# A nanobody on the helices of a YdhG-like protein

Let's begin with the surface our nanobody covers. It belongs to a YdhG-like domain-containing protein from Pedobacter, and it consists of two helical stretches and a bit of loop, where hydrophobic side chains lie among acidic and other polar ones. Every structure and binding effect here is a computed estimate that experiments would have to confirm.

Here is the target: MKTDFVEIFQTIRAGLQPYTANGFTALVNSETNYELWSERKVSFEGRKEAPMYFTSVKILKGYVGFYLMSLYIEPELKAMLHPDLLKLLKGKSCFNIKRMDDTLMAQIDEALAVTFTFYKQKGWV

And here is the starting nanobody: QLQLVESGGGLVQAGGSMRLSCAASRNIEFDYVGWHRQAPGKQRELVAKIYGEATRYADSVKGRFTISRDNTKNTVYLQMNSLKVEDTAVYYCAAGDKASSFDYWGQGTQVTVSS

Predicted structure:
């Protein structure tokens, strides 16, 4: 059980890093914030083509924020996510993480796989 | 516009294994695909579902059943191990473009587990 936010951040960040081999680039990469964006430029909601935000992890006041843009875009994806992970969801796309163990990290890995499939379906990677 | 055909059902002793197949009439890589079952006198229940490589399972089958796919054959599988008498049911393959609903259904295949 991890409760140190740096350890929690680094654990989630390690889960995100492999996606840089799968069509994403870490456009933000610091000790407290790691963001993955598509390498492809995407026209989203009628806007000019730009890199498409995918996911991030950030150290914040009182928690580590784990963000999945796919859940904002397509709420139906929540049906593929573990209910215990969904209990941590605040708002549309941010999970507030205060404790970390192998079970929660496995649930995060599953969520990443769901949202990656969605991005592939959309042609955003 | 999508046809699903289940196969692989039959009679098996408790503790045994069986693999069900669901052949689709087109590529289903980006469809949500689920196995459901209905035992006599019970409501149909989701057993497992797959979307890409992501899978979800009912609590009653976790650790015993595995859903998988072979996209080159447009086929989804349900590997059932450590079968119990209470697993006896008609098993249905279903697919759709939403994670929480399924628009296309197969006719089902009977699985009977004897003690």
């Amino acid at each position: 059980m991890k409760t140190d936010f740096v350890e929690i951040f680094q654990t989630i960040r390690a889960g995100l890093q492999p996606y840089t081999a799968n069509g994403f680039t870490a456009l933000v990469n610091s000790e407290t914030n790691y963001e993955l964006w598509s390498e492809r430029k995407v026209s989203f909601e009628g806007r000019k083509e730009a890199p498409m935000y995918f996911t991030s992890v950030k150290i914040l006041k009182g928690y580590v924020g784990f963000y999945l843009m796919s859940l904002y875009i397509e709420p139906e994806l929540k049906a593929m996510l573990h209910p215990d992970l969904l209990k941590l969801l605040k708002g549309k796309s941010c999970f507030n993480i205060k404790r970390m163990d192998d079970t929660l990290m496995a649930q995060i890995d599953e969520a990443l796989a769901v949202t990656f499939t969605f991005y592939k379906q959309k042609g955003w990677v | 516009q999508l046809q699903l055909v289940e196969s692989g059902g039959g009679l098996v002793q408790a503790g045994g294994s069986m693999r069900l197949s669901c052949a689709a009439s087109r590529n289903i890589e980006f469809d949500y695909v689920g196995w459901h079952r209905q035992a006599p006198g019970k409501q149909r229940e989701l057993v497992a579902k797959i979307y890409g490589e992501a899978t979800r399972y009912a609590d009653s089958v976790k650790g015993r059943f595995t859903i998988s796919r072979d996209n080159t054959k447009n086929t989804v599988y349900l590997q059932m191990n450590s079968l119990k008498v209470e697993d006896t049911a008609v098993y249905y393959c279903a697919a759709g473009d939403k994670a929480s609903s399924f628009d296309y259904w197969g006719q089902g295949t009977q699985v009977t587990v004897s003690s």

Numbering runs sequentially along each chain, without an antibody scheme. Every change is in the binder, and each variant is built on and compared with the current lead, the best design so far.

## CDR2 and CDR3 against the helices

We start with Tyr51Thr in CDR2, and the bottom line is far poorer predicted binding. The tyrosine rests against the target's Leu77, Met80, Val114 and Thr117 and hydrogen-bonds to Gln121. With threonine, probably too short to span that patch, no reliable bound arrangement emerges.

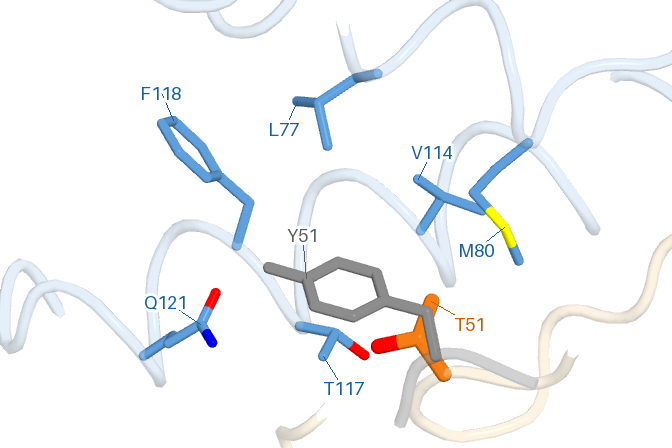
Tyr51Thr near target Leu77, Met80 and Val114, with the old side chain gray, the new one orange and target residues blue. Throughout, dashed lines are the polar contacts of just the one model drawn; the description keeps to bonds found in a majority of the models.

Next is Arg56Thr, also in CDR2; relative to the current lead, modelled binding deteriorates sharply. Arginine lies along the target's Met80, Leu81 and His82 and forms a salt bridge with Glu110. Threonine has neither that reach nor that charge, and the binder cannot be placed with confidence.

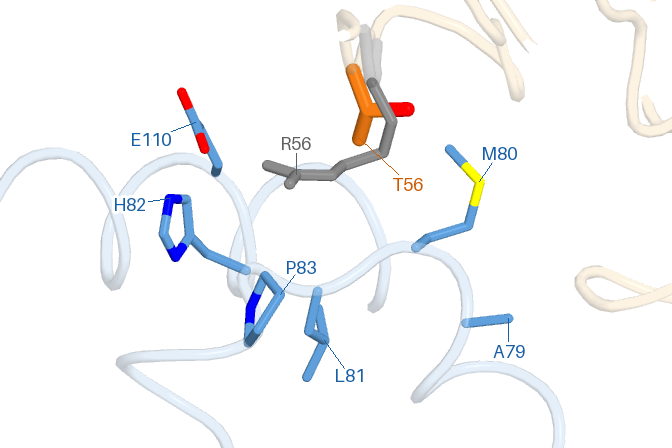
Arg56Thr beside target Met80, His82 and Glu110.

Predicted affinity after Gly52Ser stands above that of the current lead. Glycine only grazes the target's Thr117, whereas serine hydrogen-bonds to it and to the Ala113 backbone, and nestles against Val114. Elsewhere, binder Glu29 gains a salt bridge to target Lys120, while binder Lys49 loses its bond to the target's Ala79 backbone. A small hydroxyl group seems to suit this helix, and we carry it forward.

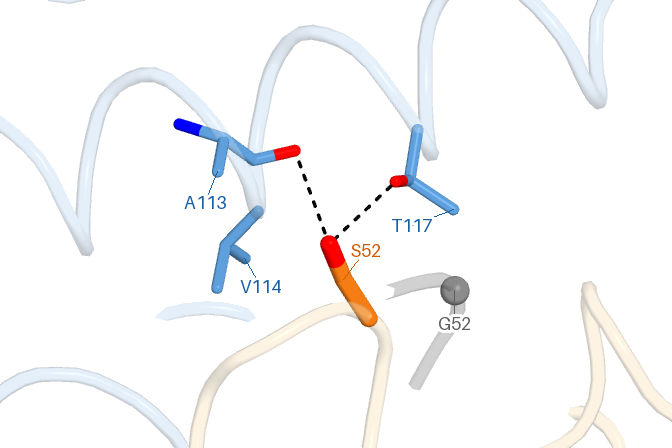
Gly52Ser with target Ala113, Val114 and Thr117.

The bottom line on Ser100Thr, in CDR3, is that computed binding is essentially unaffected. Threonine keeps a hydrogen bond to the target's Glu76 and trades serine's backbone bond for packing, while binder Tyr51 loses touch with target Leu77. The exchange looks roughly even, and serine stays.

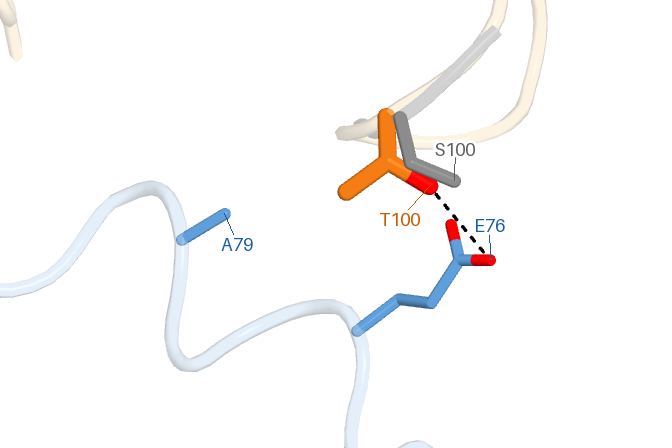
Ser100Thr with target Glu76 and Ala79.

Now take Ser52Asn: against the current lead, predicted binding falls steeply. Serine's bonds to the target's Ala113 and Thr117 give way to an uncertain placement. Asparagine can hydrogen-bond too, so its extra bulk is the likely trouble.

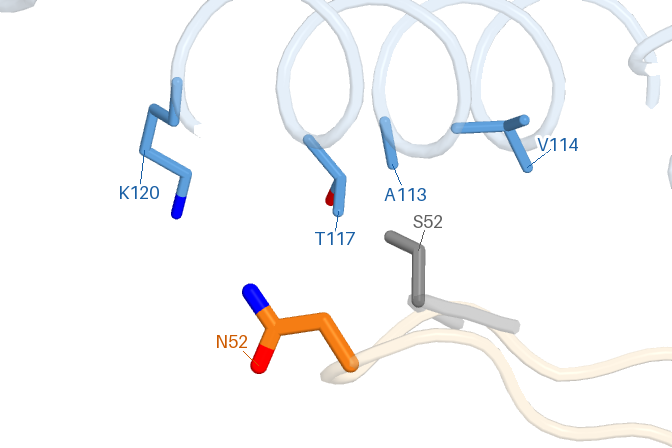
Ser52Asn near target Ala113, Val114 and Thr117.

After Tyr51Leu, expected affinity stands far below the current lead's. Leucine still meets the target's Met80 and Thr117 but misses Leu77 and Val114, and the salt bridge from binder Glu29 disappears. Being hydrophobic is apparently not enough here.

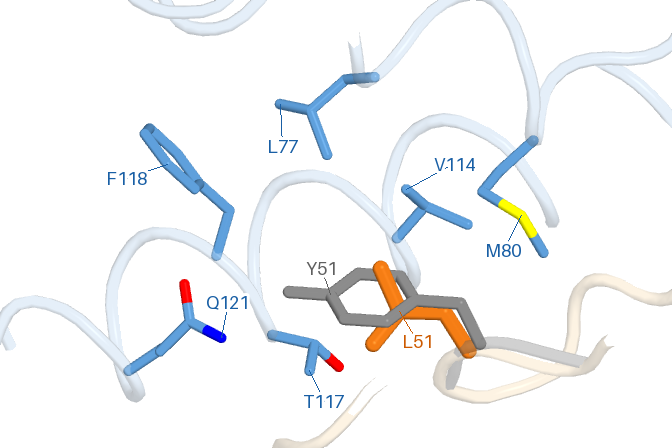
Tyr51Leu among target Leu77, Met80, Val114 and Thr117.

## The hydrophobic patch and its acidic border

For Glu53Arg in CDR2, the upshot is improved predicted binding. Glutamate touches only the target's Ala113. Arginine keeps that contact, leans on Asp109 and hydrogen-bonds to its backbone. Replacing a negative charge near the target's Asp109 and Glu110 plausibly helps, although no salt bridge appears. This becomes the current lead.

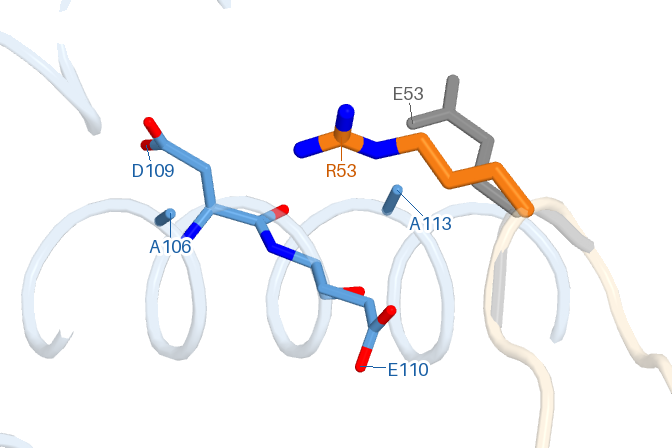
Glu53Arg with target Asp109, Glu110 and Ala113.

On to Ser52Arg, where modelled binding deteriorates greatly relative to that lead. Serine fits closely against the target's Val114 and Thr117, and with arginine no convincing complex forms. As with asparagine, we can infer a shortage of room.

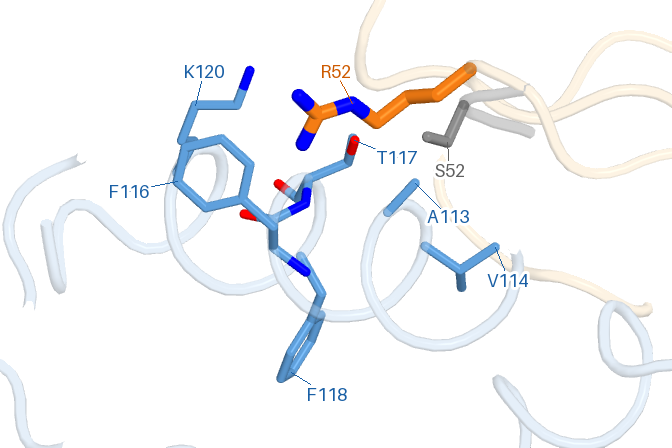
Ser52Arg laid onto the earlier design's pose, near target Ala113, Val114 and Thr117.

With Tyr51Phe, Arg56Lys and Lys98Tyr together, predicted affinity sits far below the current lead's. Phenylalanine preserves the ring's packing. Lysine at 56 still reaches the target's Met80 and Leu81, but loses His82 and the Glu110 salt bridge. In CDR3, tyrosine at 98 gives up a salt bridge to target Glu74 and hardly meets Glu76. The lost charge pairs are suspects, but we can't blame any single change.

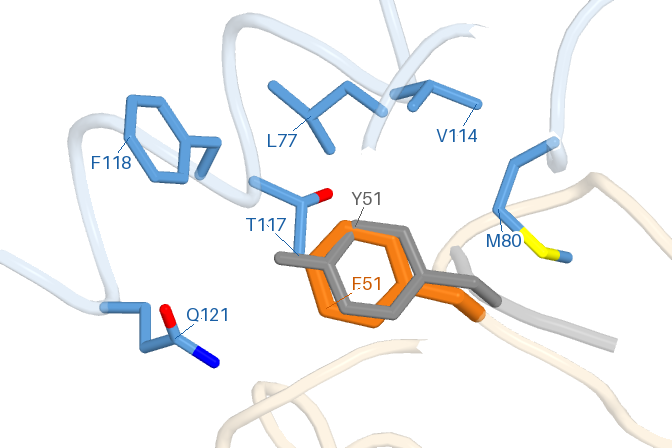
Tyr51Phe among target Leu77, Met80, Val114 and Thr117.

The verdict on Tyr51Glu is much poorer computed binding. The ring that covers the target's Leu77, Met80 and Val114 is gone, and no dependable pose remains. Burying a carboxylate among those side chains is probably costly.

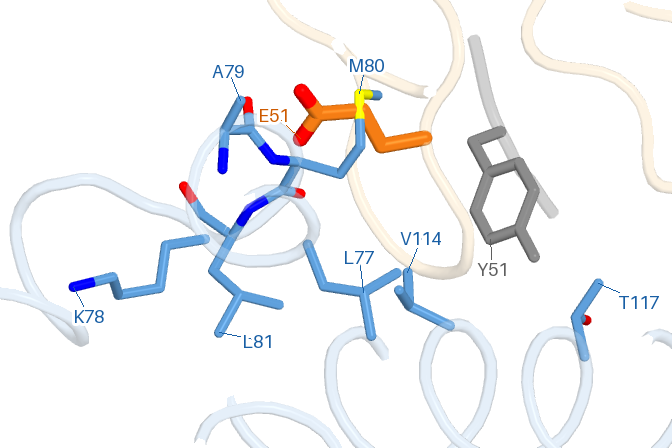
Tyr51Glu overlaid on the earlier design's pose, near target Leu77, Met80 and Val114.

Then comes Lys49Phe in CDR2; compared with the current lead, predicted binding drops heavily. Both side chains touch the target's Met80, so the local contact explains little. The cost may be indirect: binder Arg56 gains a bond to target Ala79 but leaves His82, and binder Glu29 and Ala99 lose polar links to target Lys120 and Glu76, respectively.

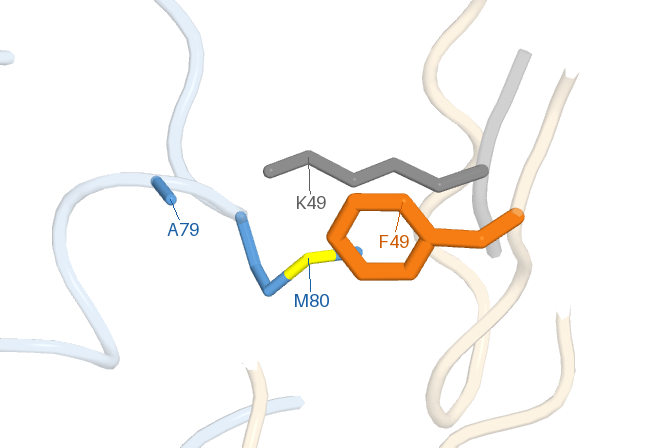
Lys49Phe beside target Ala79 and Met80.

Modelled affinity after Arg56His lies far beneath the current lead's. Arginine bonds to the target backbone at Met80 and Leu81 and pairs with Glu110, while histidine holds no lasting contact. Shorter and mostly uncharged, it seems unable to do either job.

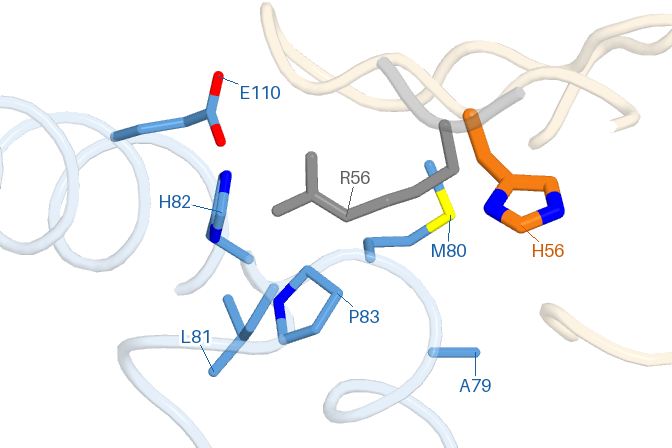
Arg56His near target Met80, Leu81 and Glu110.

Tyr51Ile comes down to far weaker predicted binding. Isoleucine retains the target's Met80, Val114 and Thr117 but loses Leu77, and neighbouring binder Ser52 loses its bond to target Ala113. Like leucine, it appears a poor substitute for a broad, flat ring.

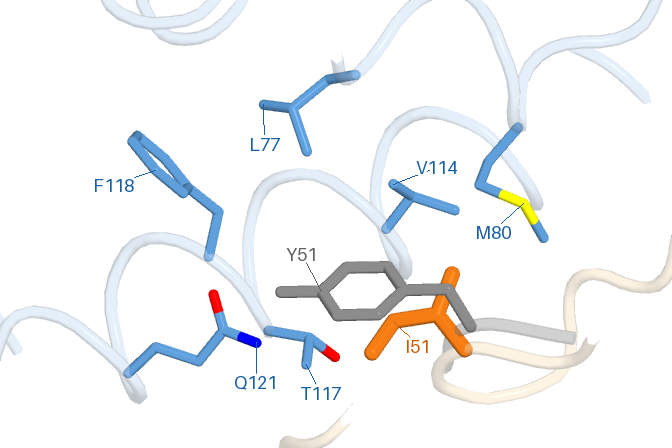
Tyr51Ile among target Leu77, Met80, Val114 and Thr117.

## Around the rim, from CDR1 to CDR3

Consider Tyr32Phe, Thr55Ala and Ser100Thr together: relative to the current lead, computed binding improves. In CDR1, phenylalanine keeps the target's Met80 and adds Leu77, a natural setting for a nonpolar ring. Binder position 55 is marginal to the interface before and after, and threonine at 100 adds packing to its hydrogen bond with target Glu76. Ser100Thr alone is neutral in an earlier lead, which doesn't settle the credit here. All three go forward.

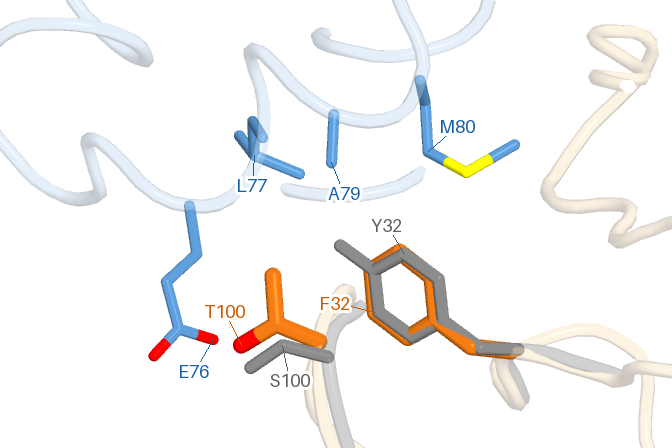
Tyr32Phe and Ser100Thr with target Glu76, Leu77 and Met80.

Expected affinity after Ala99Pro, in CDR3, stands about level with this new lead's. Either residue rests on the target's Glu76, so the loop seems to tolerate proline without profiting. We keep alanine.

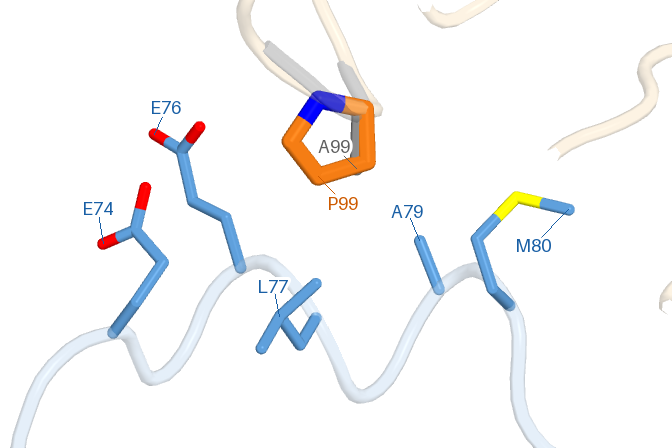
Ala99Pro near target Glu74, Glu76 and Leu77.

The bottom line on Glu29Asp, Phe30Tyr and Lys49Asn is poorer predicted binding. In CDR1, position 29 stays peripheral, and either ring at 30 lies against the target's Thr117, Lys120 and Gln121. Asparagine at 49 keeps target Met80 but loses Ala79. Gains elsewhere include a salt bridge from binder Lys98 to target Glu74, so the contacts don't readily explain the decline.

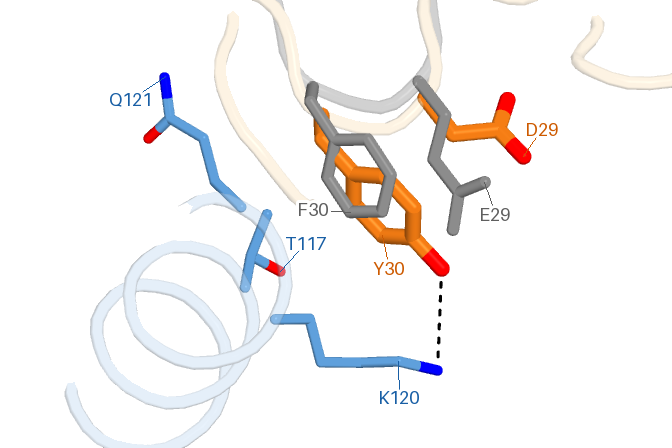
Phe30Tyr and Glu29Asp with target Thr117, Lys120 and Gln121.

Turning to Ala99Ser, modelled binding deteriorates relative to the current lead. Alanine's packing against the target's Glu76 is replaced by hydrogen bonds involving the backbones. Since alanine and proline both do better, those bonds may not repay the cost of taking a hydroxyl out of water.

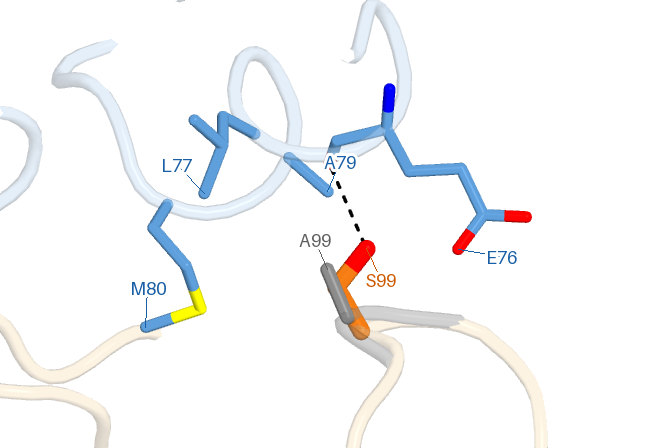
Ala99Ser near target Glu76 and Leu77.

After Arg53Val, predicted affinity is roughly level with the current lead's. Valine loses the bond to the target's Asp109 backbone, keeps Ala113 and adds packing on Glu110. Perhaps the earlier gain here owes more to removing glutamate than to adding positive charge. Arginine stays.

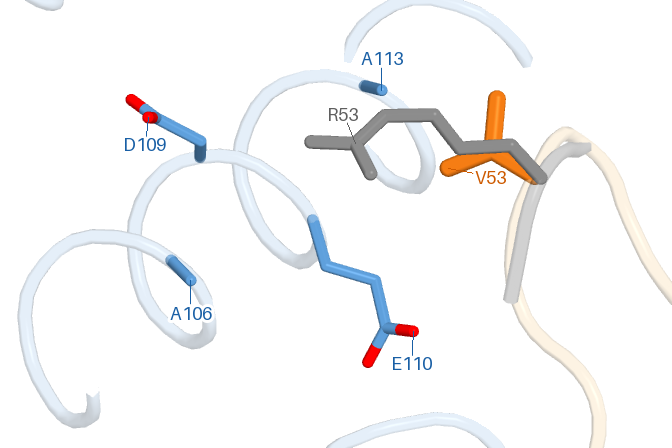
Arg53Val with target Asp109, Glu110 and Ala113.

For Lys49Gln, Arg53His and Ala54Ile, the upshot is far poorer computed binding. Glutamine loses the target's Ala79, and histidine loses Asp109 and only brushes Ala113. Isoleucine extends alanine's contact with target Glu110 to Ala113 and Val114, while binder Ser52 loses its Ala113 bond and Val114 contact. Crowding in CDR2 is possible, but we can't separate the three effects.

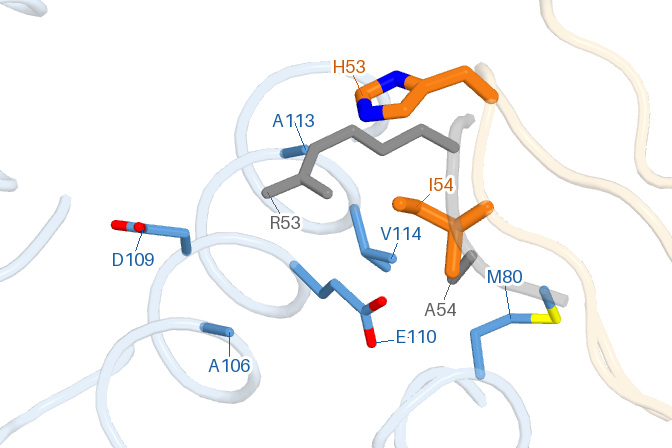
Ala54Ile and Arg53His near target Asp109, Glu110, Ala113 and Val114.

## The whole interface

The best design overall carries Tyr32Phe, Gly52Ser, Glu53Arg, Thr55Ala and Ser100Thr. Its interface is modelled with confidence, and it is predicted to bind far better than the starting nanobody.

Here is its sequence: QLQLVESGGGLVQAGGSMRLSCAASRNIEFDFVGWHRQAPGKQRELVAKIYSRAARYADSVKGRFTISRDNTKNTVYLQMNSLKVEDTAVYYCAAGDKATSFDYWGQGTQVTVSS

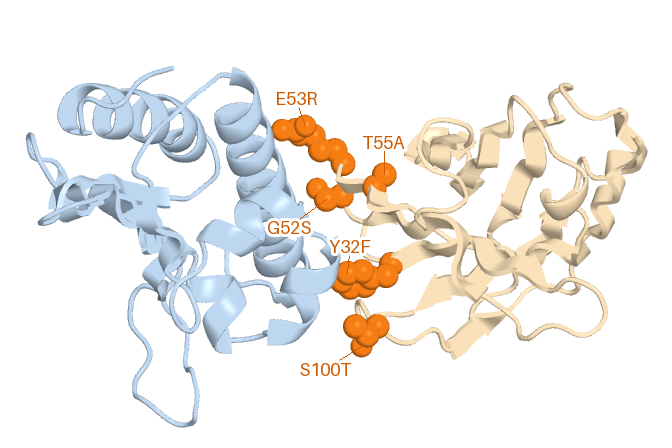
The final complex, with the target pale blue, the binder pale orange and side chains that differ from the start as orange spheres.

So what does this target want? The predictions favor a core of three CDR2 residues. Tyr51 supplies a broad ring over the target's Met80, Val114 and Thr117, with hydrogen bonds to Gln121 and the Phe118 backbone. Ser52 offers a small hydrogen-bonding group to target Ala113 and Thr117. Arg56 has the length and charge to join the target's backbone at Met80 and Leu81 to Glu110.

Around that core, the favored design has aromatic rings at binder positions 30 and 32, lysine at 49 and alanine at 54, though only position 49 is tested alone. Arginine or valine serves at 53. Facing the target's Glu76, alanine or proline serves at 99, and serine or threonine at 100.

The predictions argue against giving up the ring at binder position 51, enlarging 52 or shortening 56, and against phenylalanine at 49, glutamate at 53 and serine at 99.